# Side-chain edits in a minibinder against a muconolactone isomerase domain-containing protein

The target is a muconolactone isomerase domain-containing protein.

Target sequence: MKYLVTGHQVIPGAGHTDQVNYLRAAKAWVKRHKEAGQLEAVYSFTDGGGVFIMNVSSHEELMKLLLTFPLSPLTQWSVRPMIDFVESADIIINTLKNFA

Starting binder sequence: SSDDMKDLQFDGLNDAELQVKFKAVHKKLLAKYKRLKKAARKDNKAAQLMLKAQADILDDMAKTDDPDEVLSLGVQFDFLSPLIEAIIARDNQ

In silico complex, binder last:
């Protein structure tokens, strides 16, 4: 299952030293979950926040990723399920043909 | 918090010092996990999901010598703890 996950920074940060360490932890978290095939893409927005494309096998796995991301307390998440465009188009085409 | 993050500071440590500190961190978090697991209701699915994640984090922490991995796993563990504590407090009302 693929999800578009976007994040917004909503809380004033901790002290500067803690922010450096949370970012170090976030880099290691990204590396680990990319290597596991759970993150297809990870980007920061230039004006704050960021985006993941997540590949997960369950909603429980999605929830664990979001709750354990080291910047999660500073972030408000938006989660949108995604389907492959061609698969989506084929489903719609087949559905419309049944009403013809 | 700042105090929790100080337990996860590994800069400037040699290999022997790192191993001592990794063992100390793992021991502290394992004790906290055991306390939370005992206090959480077994029928609370959200608490049990988060406890399972903490158990997996502790297992992964024991398998790595990478200080950035230990830092990341420690932060992940510490983010789950207050959520589990909030569930326990609500369940005990």
């Amino acid at each position: 299952m693929k999800y578009l996950v976007t994040g917004h920074q909503v809380i004033p940060g901790a002290g500067h030293t803690d922010q450096v360490n949370y970012l170090r932890a976030a880099k290691a978290w990204v590396k680990r979950h990319k290597e596991a095939g759970q993150l297809e893409a990870v980007y920061s927005f230039t004006d704050g926040g960021g985006v993941f494309i997540m590949n997960v096998s369950s909603h429980e796995e999605l929830m664990k990723l979001l709750l354990t991301f080291p910047l999660s307390p500073l972030t408000q998440w938006s989660v949108r399920p995604m389907i492959d465009f061609v698969e989506s188009a084929d489903i719609i085409i087949n559905t419309l043909k049944n009403f013809a | 918090s700042s105090d929790d993050m100080k337990d996860l500071q590994f800069d400037g440590l040699n290999d022997a010092e790192l191993q001592v500190k990794f063992k100390a961190v793992h021991k502290k978090l394992l004790a906290k996990y055991k306390r939370l697991k005992k206090a959480a209701r077994k029928d609370n699915k959200a608490a049990q999901l988060m406890l399972k994640a903490q158990a997996d984090i502790l297992d992964d922490m024991a398998k790595t010598d990478d200080p950035d991995e230990v830092l990341s796993l420690g932060v992940q563990f510490d983010f789950l703890s207050p959520l589990i504590e909030a569930i326990i407090a609500r369940d005990n009302q």

All structures and binding effects here are computed rather than measured, and may be mistaken.

## Q9Y

Binder Q9 lies in a loop and hydrogen-bonds to target N21. The first candidate replaces it with tyrosine. The predicted effect on binding is unfavorable.

Y9 rests against target T17 and N21 and hydrogen-bonds to D18, while binder L83 loses its contact with target L67. The new contacts apparently do not repay the cost of fitting a bulky ring into this loop. The starting binder remains the current lead.

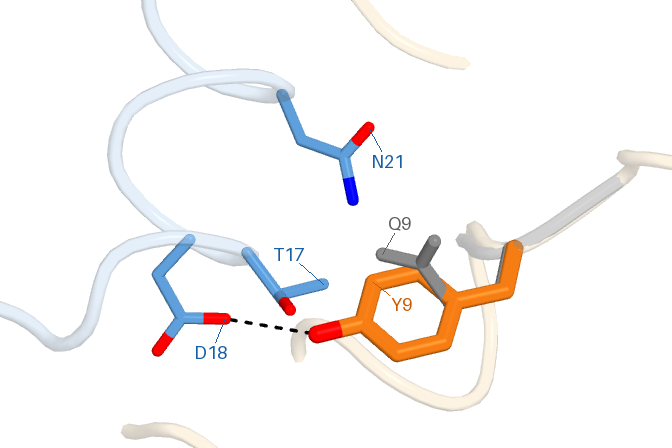
Q9Y beside target T17, D18 and N21, with the old side chain in gray, the new one in orange and target residues in blue. Each close-up shows one of several predicted models, with close polar atoms joined by dashes; the description keeps to bonds found in a majority of the models.

## Q9F

The same glutamine, with its hydrogen bond to target N21, now becomes phenylalanine. With the binder modified in this way, its predicted affinity falls.

F9 finds no lasting partner on the target. Taken with the tyrosine result, this suggests that the loop position is poorly suited to a large aromatic group, with or without a hydroxyl. Q9 stays.

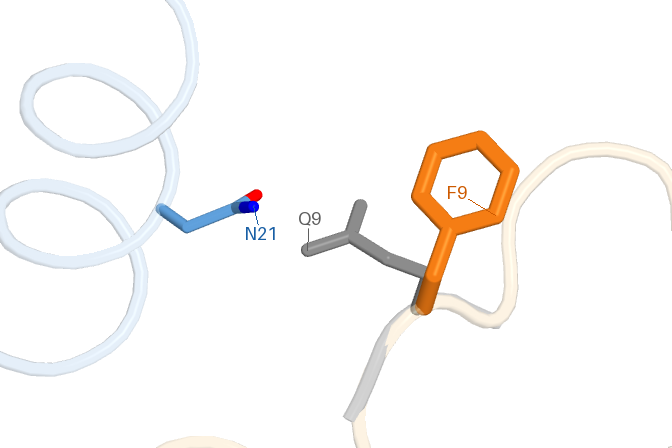
Q9F beside target N21.

## L49F

Binder L49, in helix 3, lies against target E60. In this binder, exchanging it for phenylalanine is predicted to boost binding.

The ring keeps the contact with E60 and also reaches target M63 and K64, although binder L83 no longer meets target L67. The larger side chain probably covers more of the nonpolar surface formed by the methionine and the carbon chains of its charged neighbors. This candidate becomes the current lead.

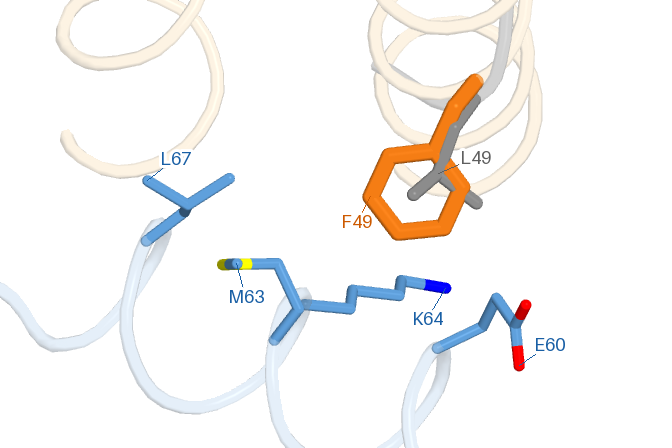
L49F with target E60, M63, K64 and L67.

## E69K

Binder E69, in helix 4, forms a salt bridge with target R32. What is modeled here is a charge reversal to lysine, and it appears to impair binding severely.

The binder can no longer be placed on the target with confidence, so no new contacts can be described. The likely cause is electrostatic: an attraction to the arginine gives way to repulsion between positive charges. The current lead keeps E69.

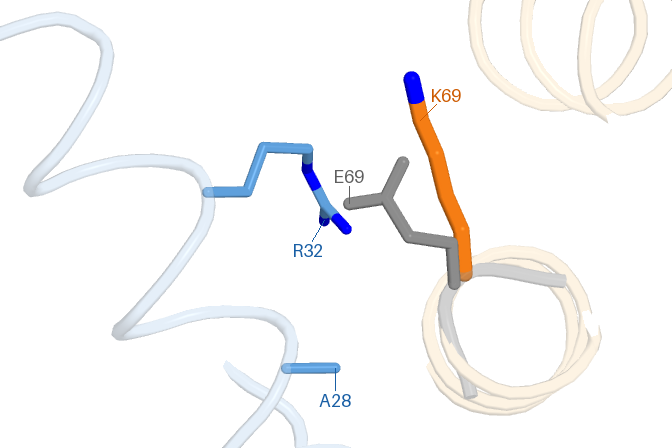
E69K with target A28 and R32.

## L71M

Binder L71, in helix 4, sits against target R24 and A25, and this candidate puts methionine there. For binding to the target, the prediction is unfavorable.

M71 retains those neighbors and extends to target N21, and binder M5 picks up contact with target D18. These contacts do not explain the decline, though a flexible methionine may cost more to hold in place than a branched leucine. L71 is retained.

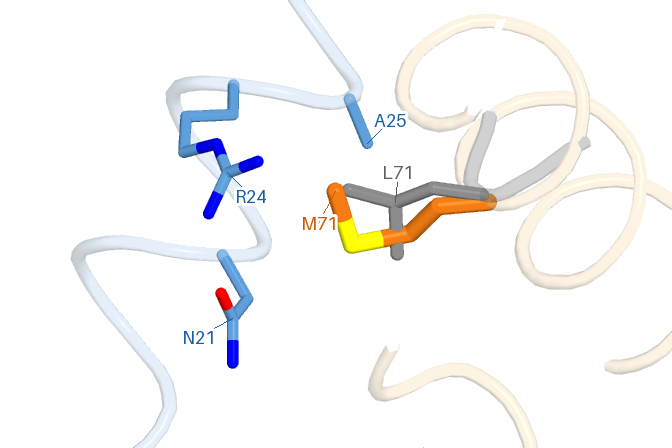
L71M with target N21, R24 and A25.

## A53I

Binder A53, in helix 3, touches target K64. The binder is modified through a change to isoleucine, and its computed affinity rises.

I53 has the same partner, and its larger hydrocarbon group plausibly covers the lysine's carbon chain better than a methyl can. Elsewhere, binder F49 parts from target K64, binder F79 from target F69, and binder L80 from target T68, so the gain seems to reflect quality of fit more than breadth of contact. A53I joins L49F in the current lead.

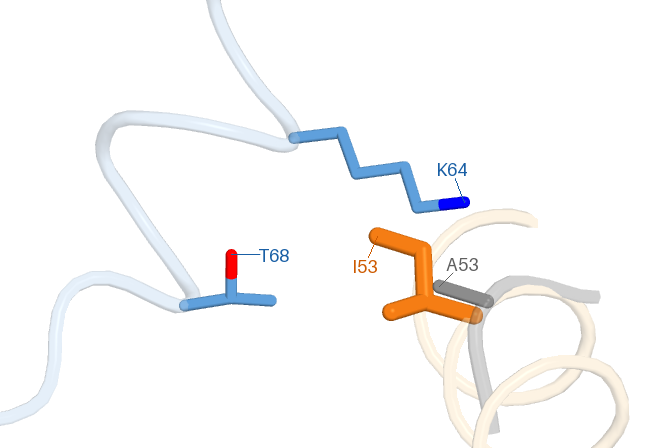
A53I with target K64 and T68.

## F79N

In the current lead, F79 of helix 4 presses against target Y22, P70 and P73. Replacing it with the smaller, polar asparagine is predicted to strengthen binding.

N79 gives up Y22, stays against P73 and hydrogen-bonds to the backbone of P70. Binder F49 also gains contact with target L67. Loops often leave backbone groups free to pair, and a well-placed amide may suit this target loop better than a ring does. The edit is carried forward with L49F and A53I.

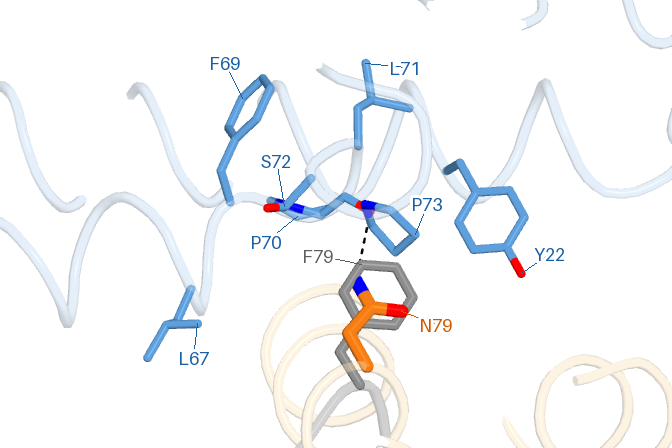
F79N with the target's Y22, L67, F69, P70, L71, S72 and P73.

## I53Q

Binder I53 rests on target K64. The edit modeled in this case is to glutamine, and it appears to weaken binding.

Q53 still meets K64, and binder F49 regains contact with that lysine, but a salt bridge between binder D56 and K64 is lost. A polar amide probably covers the lysine's carbon chain less well than isoleucine, and may also disturb the placement of its charged tip. I53 stays.

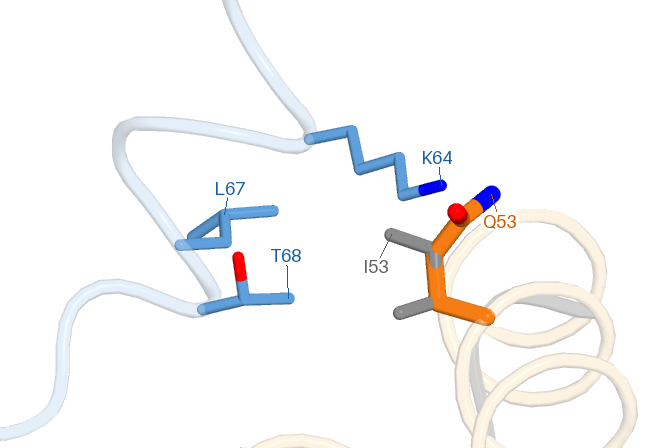
I53Q with target K64, L67 and T68.

## M50E

Binder M50, in helix 3, only grazes target L67 and is changed here to glutamate. The predicted effect on binding is negligible.

E50 settles against L67 more fully. A charged side chain has little to offer a leucine beyond its short carbon stem, which may be why the added contact brings no benefit. The current lead is unchanged.

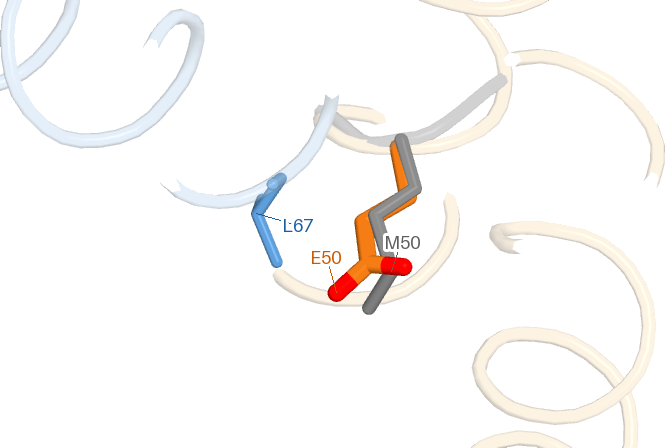
M50E beside target L67.

## D11A

Binder D11, in a loop, forms a salt bridge with target R24. When it is trimmed to alanine, predicted affinity holds steady.

A11 has no persistent contact with the target. The lost ion pair seems to be worth little, perhaps because water competes for both charges or because the loop must give up freedom to form it. The edit is not adopted.

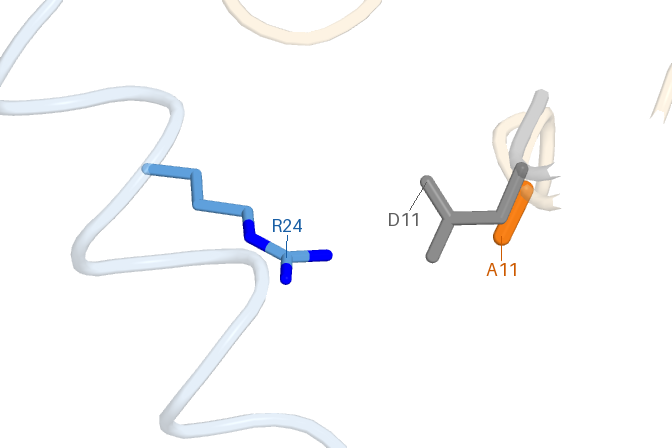
D11A beside target R24.

## A16E

Binder A16 belongs to helix 2 and makes no sustained contact with the target. In this binder, a glutamate there is not predicted to alter binding.

E16 is likewise without a partner on the target, so its charge presumably lies too far away to matter. The current lead keeps A16.

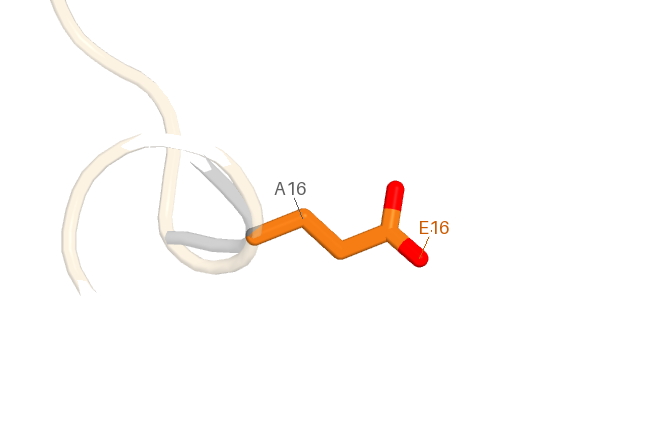
A16E, with no target residue near enough to be drawn.

## D68N

Binder D68, in helix 4, brushes target A28. What is modeled is its replacement by asparagine, which appears to leave binding unaffected.

N68 makes the same faint contact. The edit removes a charge while nearly preserving shape, which suggests that this charge contributes little, unlike that of its binder neighbor E69. D68 remains.

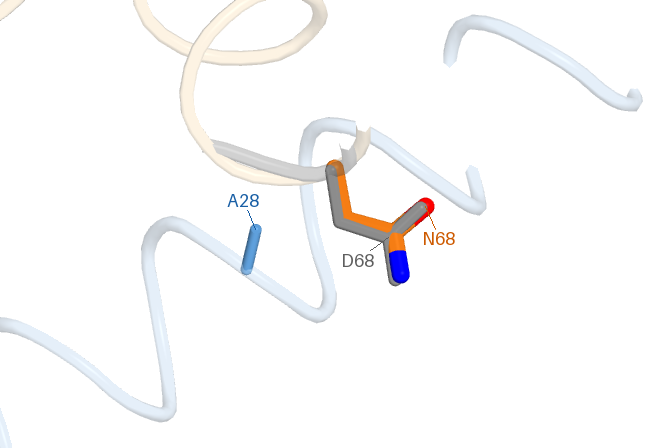
D68N beside target A28.

## Q9N

In the current lead, loop residue Q9 makes only glancing contact with target N21. This candidate shortens it to asparagine, and the prediction is of no appreciable effect.

N9 has no stable hold on the target, so the contact with N21 seems dispensable in this lead. A small amide is tolerated where aromatic rings fare worse, consistent with a penalty for bulk, although the rings are assessed in the starting binder. Q9 is kept.

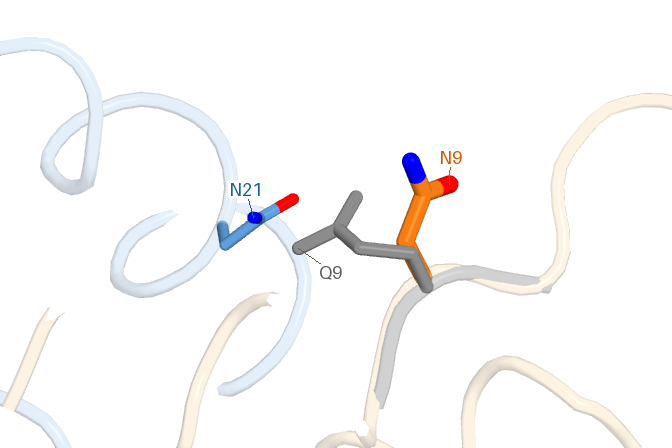
Q9N beside target N21.

## S72W

Binder S72, in helix 4, sits against target A25 and hydrogen-bonds to its backbone. The binder is modified through a change to tryptophan, and its predicted affinity falls sharply.

No reliable bound arrangement emerges. A serine that reaches the target's backbone implies a very close approach, and an indole probably cannot fit without forcing the surfaces apart. The edit also removes the bonding hydroxyl. S72 stays.

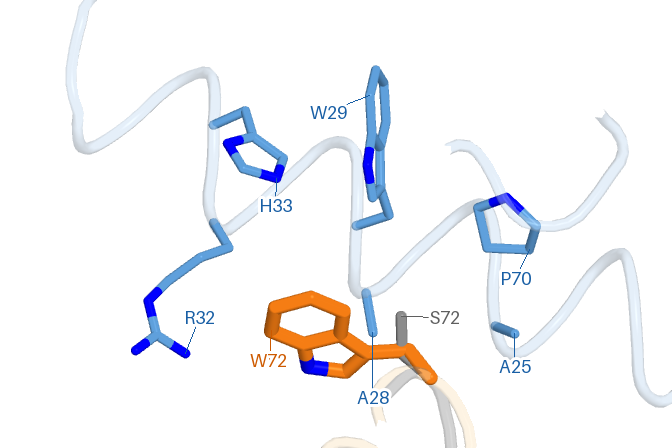
S72W with target A25, A28, W29, R32, H33 and P70.

## V75I

Binder V75, in helix 4, nestles among target Y22, A25 and P70. In this binder, enlarging it to isoleucine leaves computed binding about the same.

I75 touches Y22 and P70 but no longer A25. The site appears to accept either branched hydrophobic residue without rewarding the extra carbon. The current lead retains valine.

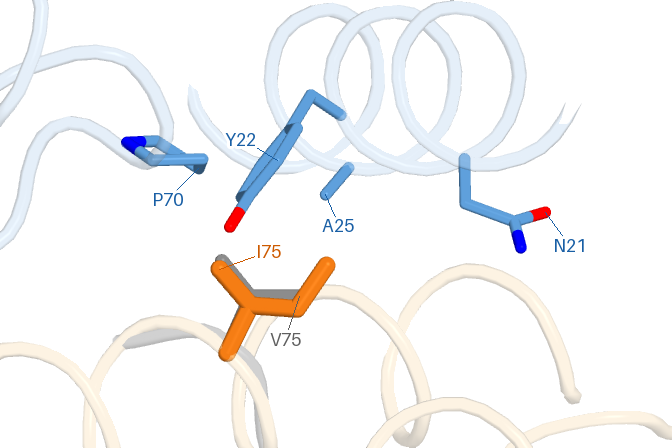
V75I with target N21, Y22, A25 and P70.

## M5D

Binder M5, in helix 1, lies across target D18, N21 and Y22. Aspartate is modeled in its place and appears to make little difference to binding.

The methionine's packing disappears, and D5 brings a negative charge close to target D18. Both changes would ordinarily be costly, so the contacts do not account for the result. This part of the interface may simply contribute little. M5 is kept.

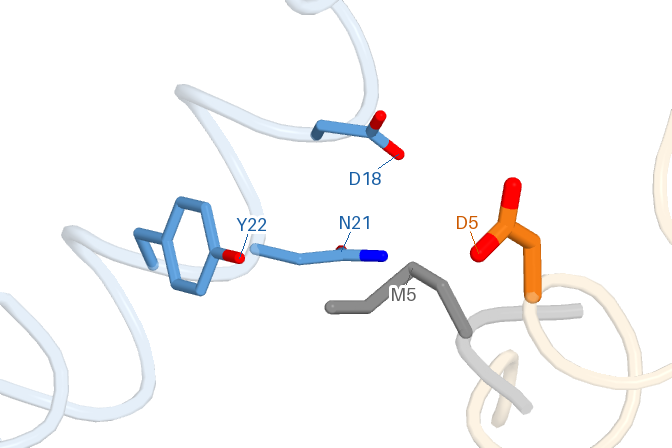
M5D with target D18, N21 and Y22.

## S1E

Binder S1, in the loop at the start of the chain, has no regular contact with the target and here becomes glutamate. The predicted effect is neutral.

E1 does not engage the target either, and a free chain end can probably leave the new charge in water. The edit is not carried forward.

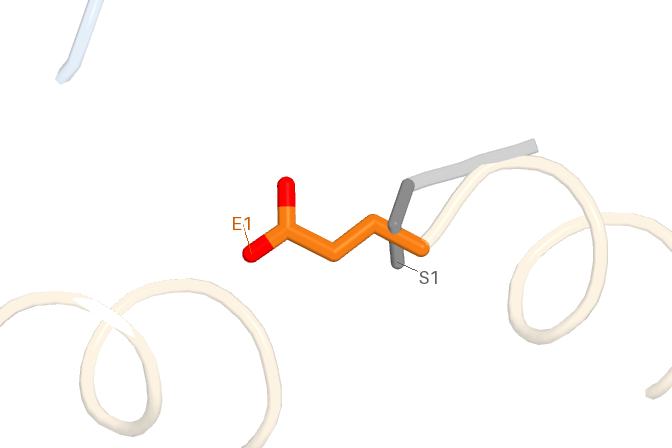
S1E, with no target residue close enough to show.

## L49F, A53I and F79N together

The best design of the series carries L49F, A53I and F79N. It is predicted to bind far better than the starting binder, and its interface is modeled with confidence.

Final binder sequence: SSDDMKDLQFDGLNDAELQVKFKAVHKKLLAKYKRLKKAARKDNKAAQFMLKIQADILDDMAKTDDPDEVLSLGVQFDNLSPLIEAIIARDNQ

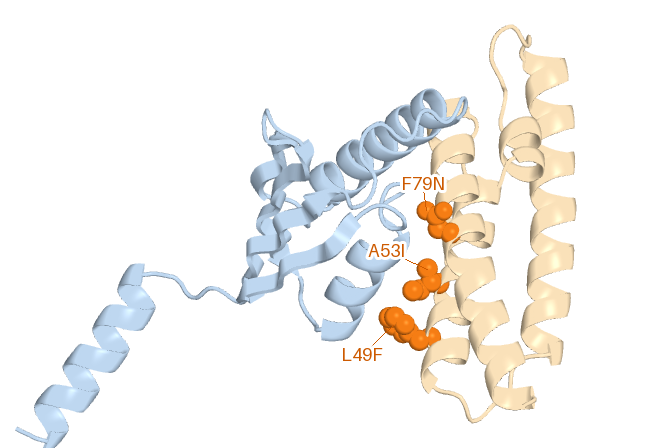
The whole final complex, with the target in pale blue, the binder in pale orange and the side chains changed by L49F, A53I and F79N as orange spheres.

## What the predictions favor

The modeled interface rests mainly on binder helices 3 and 4. On helix 3, the predictions favor substantial hydrophobic side chains: an aromatic ring at 49 against target E60, M63 and L67, and isoleucine at 53 against target K64, in preference to alanine or glutamine. Acidic residues sit nearby, with binder D56 paired to target K64 and binder D60 to target R32, though neither is edited directly.

On helix 4, they favor an acid at 69 facing target R32, leucine over methionine at 71, and a small hydrogen-bonding residue at 72 against target A25. Valine or isoleucine serves at 75, and at 79 an amide that reaches the backbone of target P70 is preferred to phenylalanine. Binder positions 1, 5, 11, 16, 50 and 68 are indifferent to the edits tried, even where a modeled contact is lost.

The predictions disfavor aromatic rings at binder position 9 and, most strongly, a positive charge at 69 or a bulky side chain at 72.